# Reading a nanobody interface on a DUF4065 domain

The surface this binder covers is mostly helical, a patch of aromatic and aliphatic side chains interspersed with lysines and other polar residues. It belongs to a DUF4065 domain-containing protein from Bacteroidota, and the binder is a nanobody of 114 residues. Every structure and outcome here comes from computation, with no experimental measurement.

Target sequence: MYNPIDIANYFLKKYGDKSEITPMKLVKLVYIAHGWYLGISDKALIDENPEAWKYGPVIPRVYHHFKDYGRKAITINYFPNDPDDNLPEKIKTFLDKIWQVYGKFSAIQLSAKTHEIGTPWYITWSKLIQNNNMKRKTGFGIFSSQIPDNIIKEYYKKKVAINKVESKSS

Starting nanobody: QVQLVETGGGLVQPGGSLRLSCTASGFTYIFGRMTWYRQAPGKQRELVAVINFLGDKINYTDSVRGRFTISRDNTKNMVYLQMNSLKPEDTAVYYCNVQGSDSWGQGTQVTVSS

Backbone model:
């Protein structure tokens, strides 16, 4: 498992001067990479659980680290730790394939793809809303904003098995 | 749309070696498992070896385990089959495929004979 900031910095260092990467786009790219890695390898890519927030899945450490850029492209000219030194070549090749497929989408398009009905976000968000309603009625409820890795894994295993290509939303 | 091109077959003596190559194109990306199959005359196509995208999950049919090695190079979208200690019963047309594809290449002939 890797620090999600190292994954995020890999995308920024390699692709950030060639493409606008906003905090929202970056968060979705790290989430999507984590999902495919779970589906391909049965192992977690990052050492943090994604969370279901109102507008889609979030990697909290990545969000908080870059949130001051708001909706603007992240402009980092200096990496105190080289992300290329922190990641094995197989992981870098995997992340390059993630960018090849998903790097062309806007933050809004990636958000839409990750919070549709039936996604791991949708399942978790629906339970979160139900648990909040139960807590208000009874004063007791069990809920978590965390999206369990097993739900993410099951969703992306189906994508690996079908070998479906993510089409561009028109 | 999907194209699979197998190369590297030939005629070899028993005990010899060959390295097969497979190029997959026409996909946006290839996250699926890559598989080598073979088909001997008059027989059904059988699985030989399978490798996942990361190369950390590999399986072989029992008759080739320890003699054949599957590998992949995701930077080139290529899959390889290194075949060592070849036997006459390995004689077949060898095909590669990617998980979820129902398209096939022409295959590459491997013949193991004296």
């Amino acid at each position: 498992m890797y620090n999600p900031i190292d994954i995020a910095n890999y995308f920024l260092k390699k692709y950030g001067d060639k493409s606008e990467i906003t905090p929202m786009k970056l968060v979705k790219l790290v989430y999507i990479a984590h999902g495919w890695y779970l589906g391909i390898s049965d192992k977690a890519l990052i050492d943090e659980n994604p969370e279901a927030w109102k507008y889609g899945p979030v990697i909290p450490r990545v969000y908080h680290h870059f949130k001051d850029y708001g909706r603007k492209a992240i402009t980092i000219n200096y990496f105190p730790n080289d992300p290329d030194d922190n990641l094995p070549e197989k992981i870098k090749t995997f992340l390059d394939k993630i960018w090849q497929v998903y790097g062309k989408f806007s933050a809004i398009q990636l958000s839409a793809k990750t919070h549709e009905i039936g996604t791991p976000w949708y399942i978790t968000w629906s339970k979160l809303i139900q648990n909040n309603n139960m807590k208000r009625k009874t004063g007791f409820g069990i809920f978590s904003s965390q999206i369990p890795d097993n739900i993410i894994k099951e969703y992306y295993k189906k994508k690996v098995a079908i070998n479906k290509v993510e089409s561009k939303s028109s | 749309q999907v194209q699979l091109v197998e190369t590297g077959g030939g005629l070899v003596q028993p005990g010899g070696s060959l390295r097969l190559s497979c190029t997959a194109s026409g996909f946006t990306y290839i996250f699926g498992r890559m598989t080598w199959y073979r088909q001997a005359p008059g027989k059904q196509r059988e699985l030989v070896a399978v490798i996942n995208f990361l190369g950390d999950k590999i399986n072989y049919t029992d008759s080739v385990r320890g003699r054949f090695t599957i590998s992949r190079d995701n930077t080139k979208n290529m899959v390889y089959l290194q075949m060592n200690s070849l036997k006459p019963e390995d004689t077949a047309v060898y095909y590669c495929n990617v998980q979820g594809s129902d398209s096939w290449g022409q295959g590459t002939q491997v013949t193991v004979s004296s």

Numbering runs sequentially along each chain and follows no antibody scheme. In the starting model, the binder's CDR1 and CDR2 loops lie over target Trp36, Tyr37, Ile40, Phe94 and Lys97. Framework residues Asn74 and Asn77 hydrogen-bond to that lysine, while Gln99 in CDR3 reaches target Val160, Ala161 and Asn163. Each mutation is made in the running best, initially this design.

## Tyr29Arg

According to the prediction, Tyr29Arg makes the binder worse at holding the target. Tyr29, in CDR1, rests against target Trp36 and Val101, whereas arginine finds no stable partner. The pose moves, and binder Gln99 leaves target Val160. A flexible, charged side chain is probably a poor substitute for a ring on these nonpolar residues.

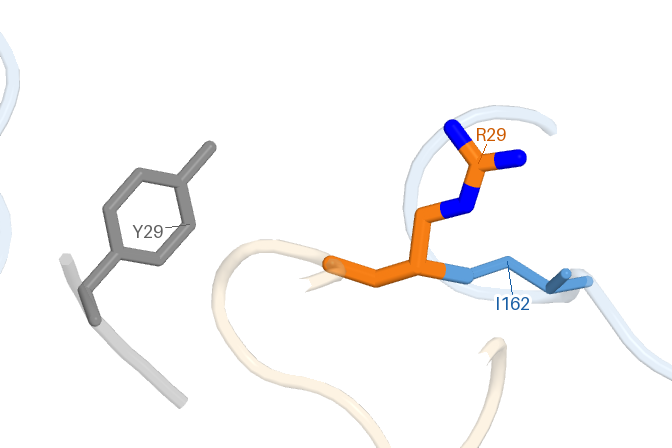
Tyr29Arg near target Ile162, with the old binder laid onto the new pose, the old side chain in gray, the new one in orange and target residues in blue. Only one of the repeated predictions is pictured each time, with dashes for its possible hydrogen bonds; the description keeps to bonds found in a majority of the models.

## Leu54Thr

Judged against the running best, the Leu54Thr variant's predicted hold on the target is far looser. Leu54, in CDR2, lies against target Tyr37 and Ile40. With threonine the binder cannot be placed reliably, so there are no new contacts to read. Being shorter and more polar, threonine plausibly leaves this greasy spot poorly covered.

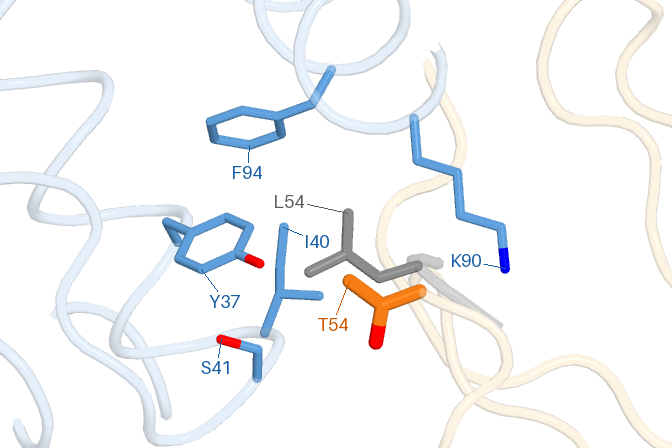
Leu54Thr with target Tyr37, Ile40, Ser41, Lys90 and Phe94.

## Phe31Val

Introduce Phe31Val and what you get is a steep decline in predicted binding. The Phe31 ring, in CDR1, nestles among target Trp36, Ile40, Phe94, Lys97 and Ile98. The valine variant yields no trustworthy model of the complex. Valine is hydrophobic too, which suggests that this site also demands size and reach.

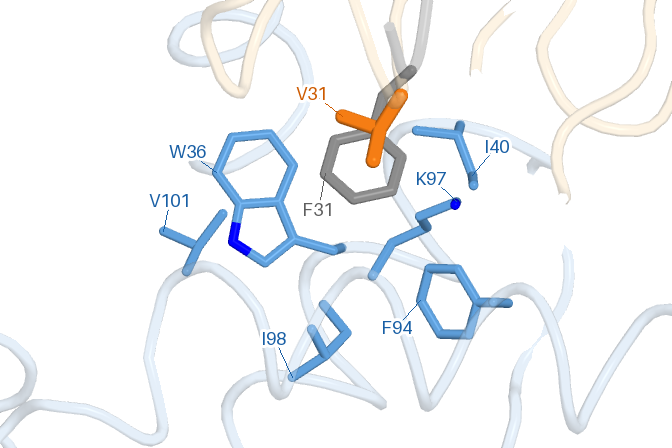
Phe31Val with target Trp36, Ile40, Phe94, Lys97, Ile98 and Val101.

## Phe31Ile

The prediction is that Phe31Ile leaves the binder worse at holding the target. Isoleucine keeps the contacts with target Trp36, Ile40 and Lys97 but gives up Phe94 and Ile98. The binder repositions, bringing its own Phe27 against target Trp36, Lys97 and Ile98, while Tyr29 loses target Val101 and Gln99 loses target Val160. Isoleucine seems to fill the site better than valine, yet even help from a nearby ring does not make up for Phe31.

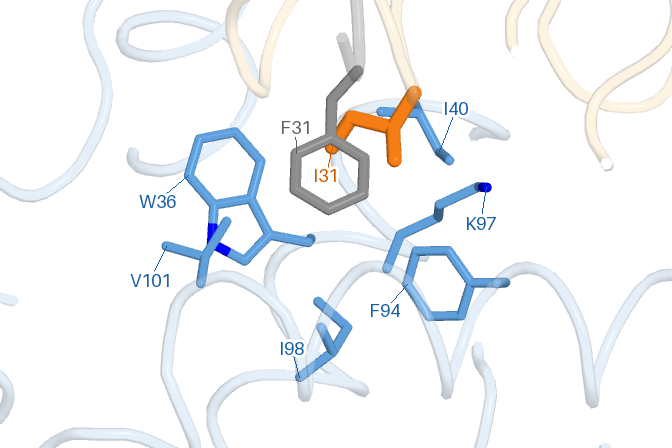
Phe31Ile with target Trp36, Ile40, Phe94, Lys97, Ile98 and Val101.

## Leu54Glu

Set beside the running best, the Leu54Glu variant has a much looser computed hold on the target. Leucine's fit against target Tyr37 and Ile40 gives way to an uncertain docking. Burying a carboxylate means stripping away its water, and these side chains probably offer little in return.

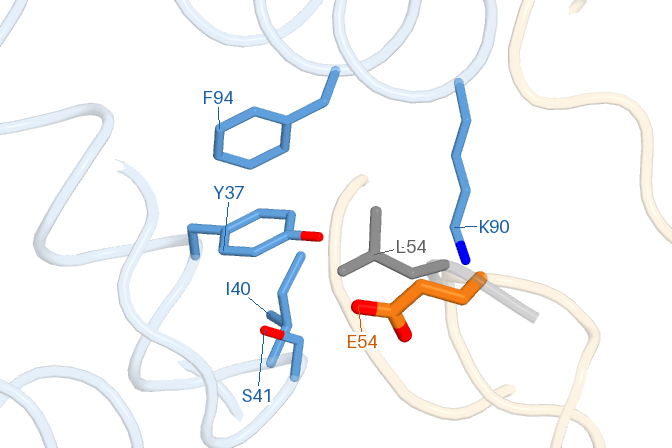
Leu54Glu with target Tyr37, Ile40, Ser41, Lys90 and Phe94.

## Phe31Asn

Introduce Phe31Asn and modelled binding falls sharply. No dependable arrangement of the complex emerges. Asparagine puts a small polar amide where the ring meets target Trp36, Phe94 and Ile98, so it likely fails on both bulk and hydrophobicity.

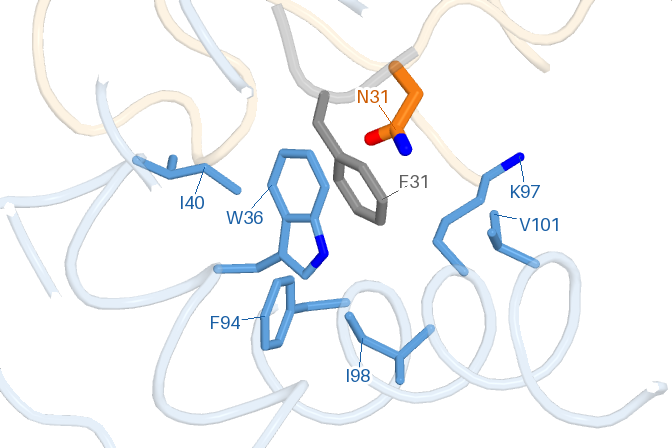
Phe31Asn, laid onto the earlier design's pose, with target Trp36, Ile40, Phe94, Lys97, Ile98 and Val101.

## Asn52Ile

According to the prediction, Asn52Ile makes the binder far worse at holding the target. Asn52, in CDR2, hydrogen-bonds to the backbone of target Ile40. Isoleucine's side chain cannot do this, and the variant's position on the target is left unresolved. The lost bond may be responsible, or the branched side chain may disturb the loop that carries binder residues 53 and 54.

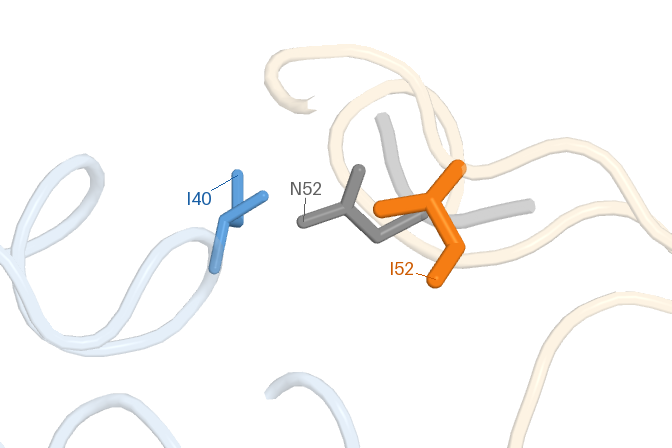
Asn52Ile with target Ile40.

## Lys57His

Judged against the running best, the Lys57His variant's expected hold is neither firmer nor looser, and the mutation is not kept. Lys57, in CDR2, leans on target Ser41 and forms a salt bridge with target Asp42. Histidine loses the bridge and only grazes Ser41. Exposed salt bridges often contribute little because water competes for both charges, which may be the case here.

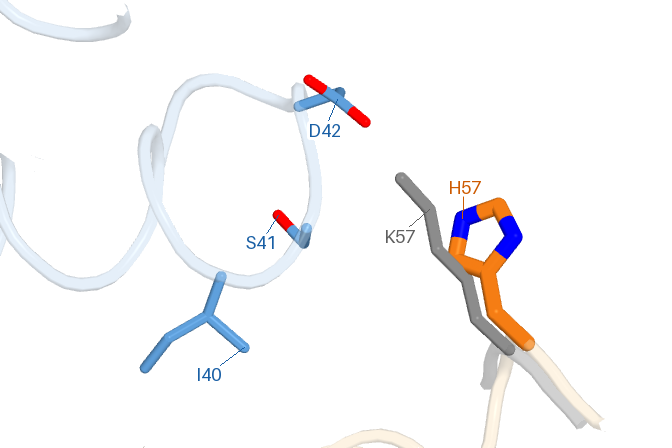
Lys57His with target Ile40, Ser41 and Asp42.

## Phe27Leu

Introduce Phe27Leu and what you get is an improvement in predicted binding. Phe27, in CDR1, only brushes target Asn163, while leucine settles against target Gln100. The pose shifts, so that binder Ile30 meets target Lys97 and Val101, and binder Thr28 makes a backbone-to-backbone hydrogen bond with target Val165. Meanwhile Tyr29 loses target Val101 and Gln99 loses target Val160.

The gain may owe as much to this reseating of CDR1 as to leucine's own contact. This variant becomes the running best.

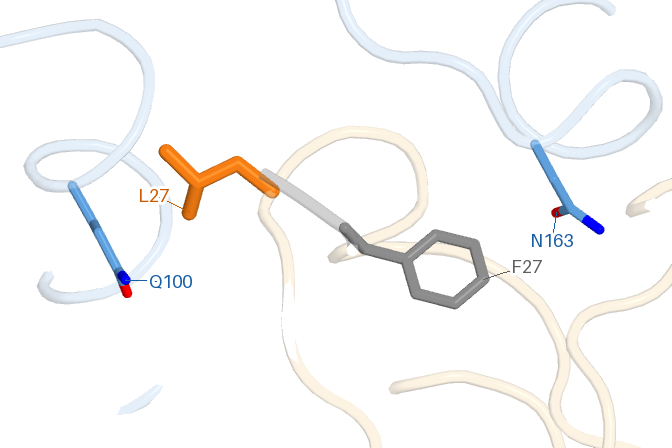
Phe27Leu with target Gln100 and Asn163.

## Leu54Arg

By the prediction, Leu54Arg makes the binder much worse at holding the target. Where leucine covers target Tyr37 and Ile40, arginine leaves the complex without a credible fit. Both signs of charge have now fared badly here, so the likelier problem is polarity itself on a nonpolar surface.

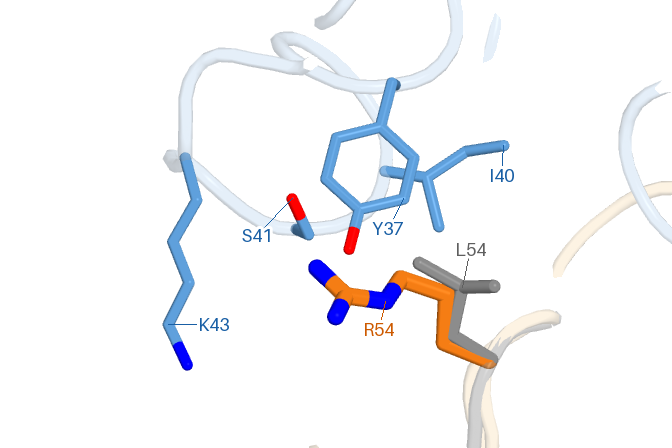
Leu54Arg, laid onto the earlier design's pose, with target Tyr37, Ile40, Ser41 and Lys43.

## Phe53Gly

Compared with the running best, the Phe53Gly variant's modelled hold is far looser. Phe53, in CDR2, presses against target Ile40, Phe94 and Lys97, all of which binder Phe31 also touches. With glycine, no convincing complex is found. Removing the ring presumably opens a gap in this hydrophobic cluster and may also make the loop floppier.

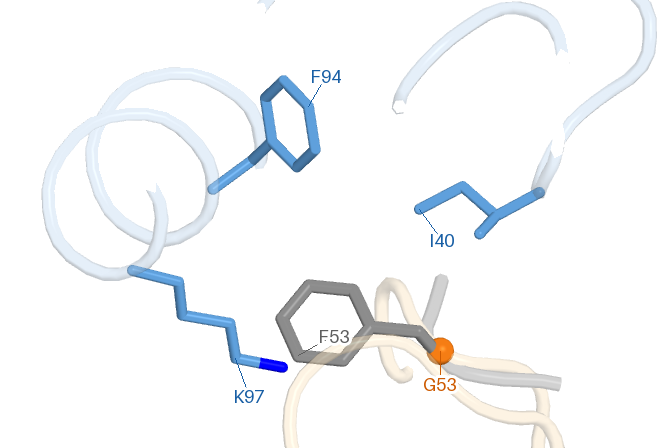
Phe53Gly with target Ile40, Phe94 and Lys97.

## Leu54Phe

Introduce Leu54Phe and computed binding improves. Phenylalanine retains leucine's contacts with target Tyr37 and Ile40 and extends to Ser41 and Phe94, while its backbone hydrogen-bonds to target Lys90. Binder Thr28 and Phe31 lose their contacts with target Val165, but the trade is favorable overall.

Unlike threonine, glutamate and arginine, the ring keeps this position nonpolar, and it probably gains by covering more surface. The mutation joins Phe27Leu in the running best.

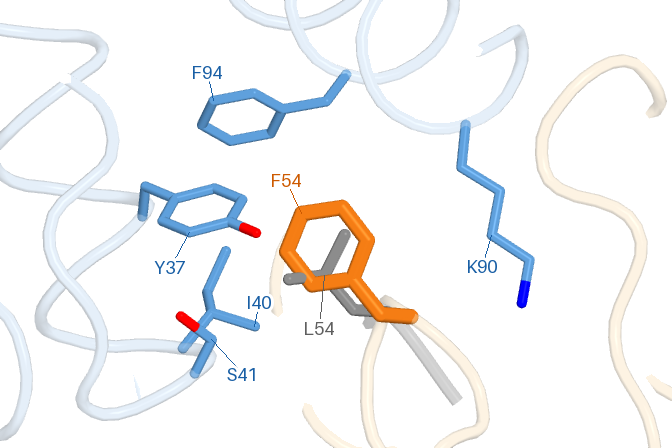
Leu54Phe with target Tyr37, Ile40, Ser41, Lys90 and Phe94.

## Gly100Met

According to the prediction, Gly100Met makes the binder worse at holding the target. Gly100, in CDR3, has only glancing contact with target Lys164, and methionine merely skims target Ala161 and Ile162. Elsewhere, binder Thr28 gains contact with target Lys164 and Phe31 with target Val165. These changes do not explain the decline, though the loop may need glycine's backbone freedom.

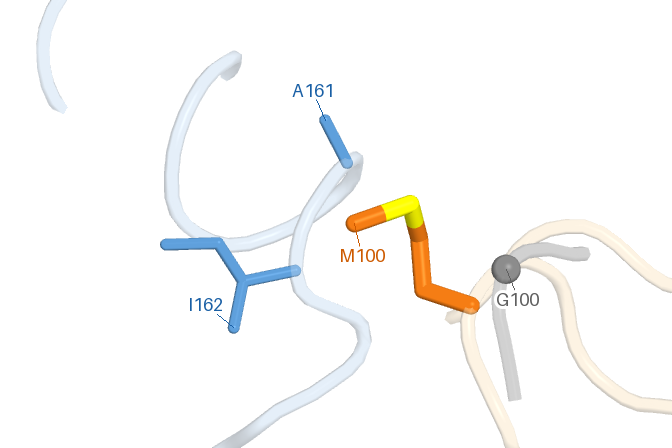
Gly100Met with target Ala161 and Ile162.

## Phe53Trp

Judged against the running best, the Phe53Trp variant's predicted hold is looser. Tryptophan keeps target Phe94 and Lys97 but exchanges Ile40 for Thr93. As the pose shifts, binder Leu27 loses target Gln100, Ile30 loses target Lys97, and the backbone of Asn74 loses its hydrogen bond to that lysine. Taken with the glycine result, this suggests a site that needs filling but has little room beyond a phenyl ring.

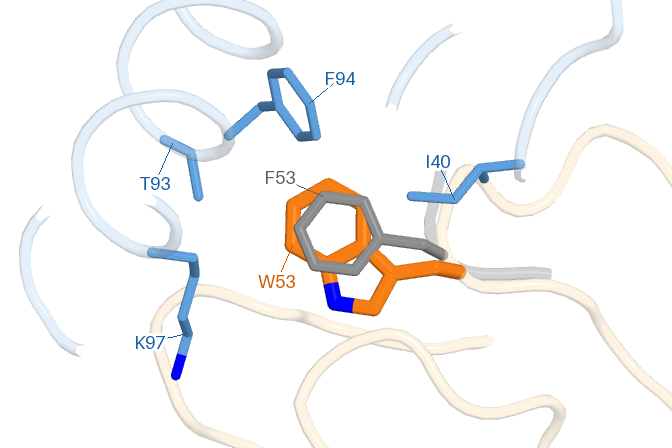
Phe53Trp with target Ile40, Thr93, Phe94 and Lys97.

## Tyr29Gly

Introduce Tyr29Gly and what you get is no real shift in predicted binding, so the running best stands. In this design Tyr29 no longer has a lasting contact with the target, and glycine only grazes target Asn163. Tyr29Arg was made when the ring still lay against target Trp36 and Val101. The different outcomes may therefore reflect the changed pose as much as the replacement chosen.

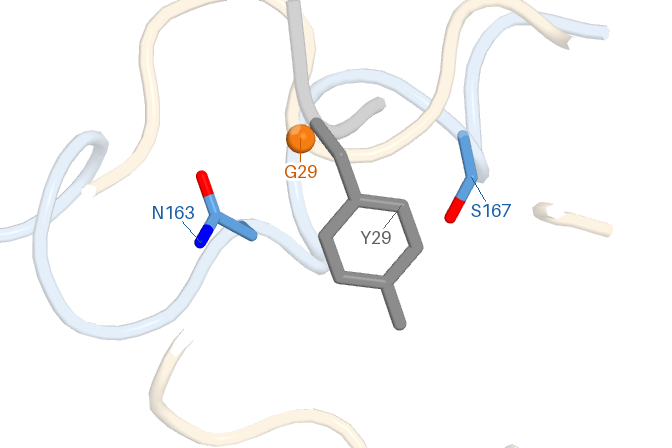
Tyr29Gly with target Asn163 and Ser167.

## The resulting design

The overall best carries Phe27Leu and Leu54Phe. It is predicted to bind far better than the starting nanobody, with moderate confidence in the modelled interface.

Final nanobody: QVQLVETGGGLVQPGGSLRLSCTASGLTYIFGRMTWYRQAPGKQRELVAVINFFGDKINYTDSVRGRFTISRDNTKNMVYLQMNSLKPEDTAVYYCNVQGSDSWGQGTQVTVSS

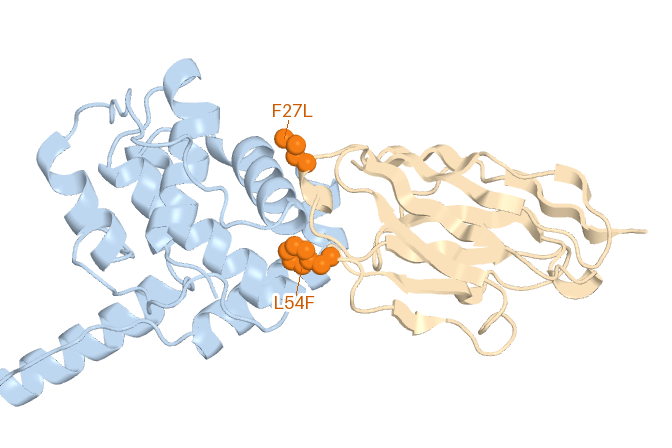
The whole final complex, with the target in pale blue, the binder in pale orange and the side chains that differ from the start as orange spheres.

## What this target wants from a binder

The predictions favor phenylalanines at binder positions 31, 53 and 54, covering the helical patch of target Trp36, Tyr37, Ile40, Phe94, Lys97 and Ile98. Beside them, leucine is preferred to phenylalanine at 27, meeting target Gln100 while binder Ile30 covers target Lys97 and Val101. Framework Asn74 and Asn77 keep their hydrogen bonds to Lys97, although neither was mutated.

The binder's Lys57 salt bridge appears dispensable, as does its Tyr29 ring in the final pose. Asn52 and Gly100 seem best retained, even though neither is among the main final contacts. The changes the predictions disfavor most are a much smaller side chain at 31 or 53, a polar or charged one at 54, and isoleucine at 52. Extra bulk helps only where it seems to fit, as with phenylalanine at 54, and tryptophan at 53 is best avoided.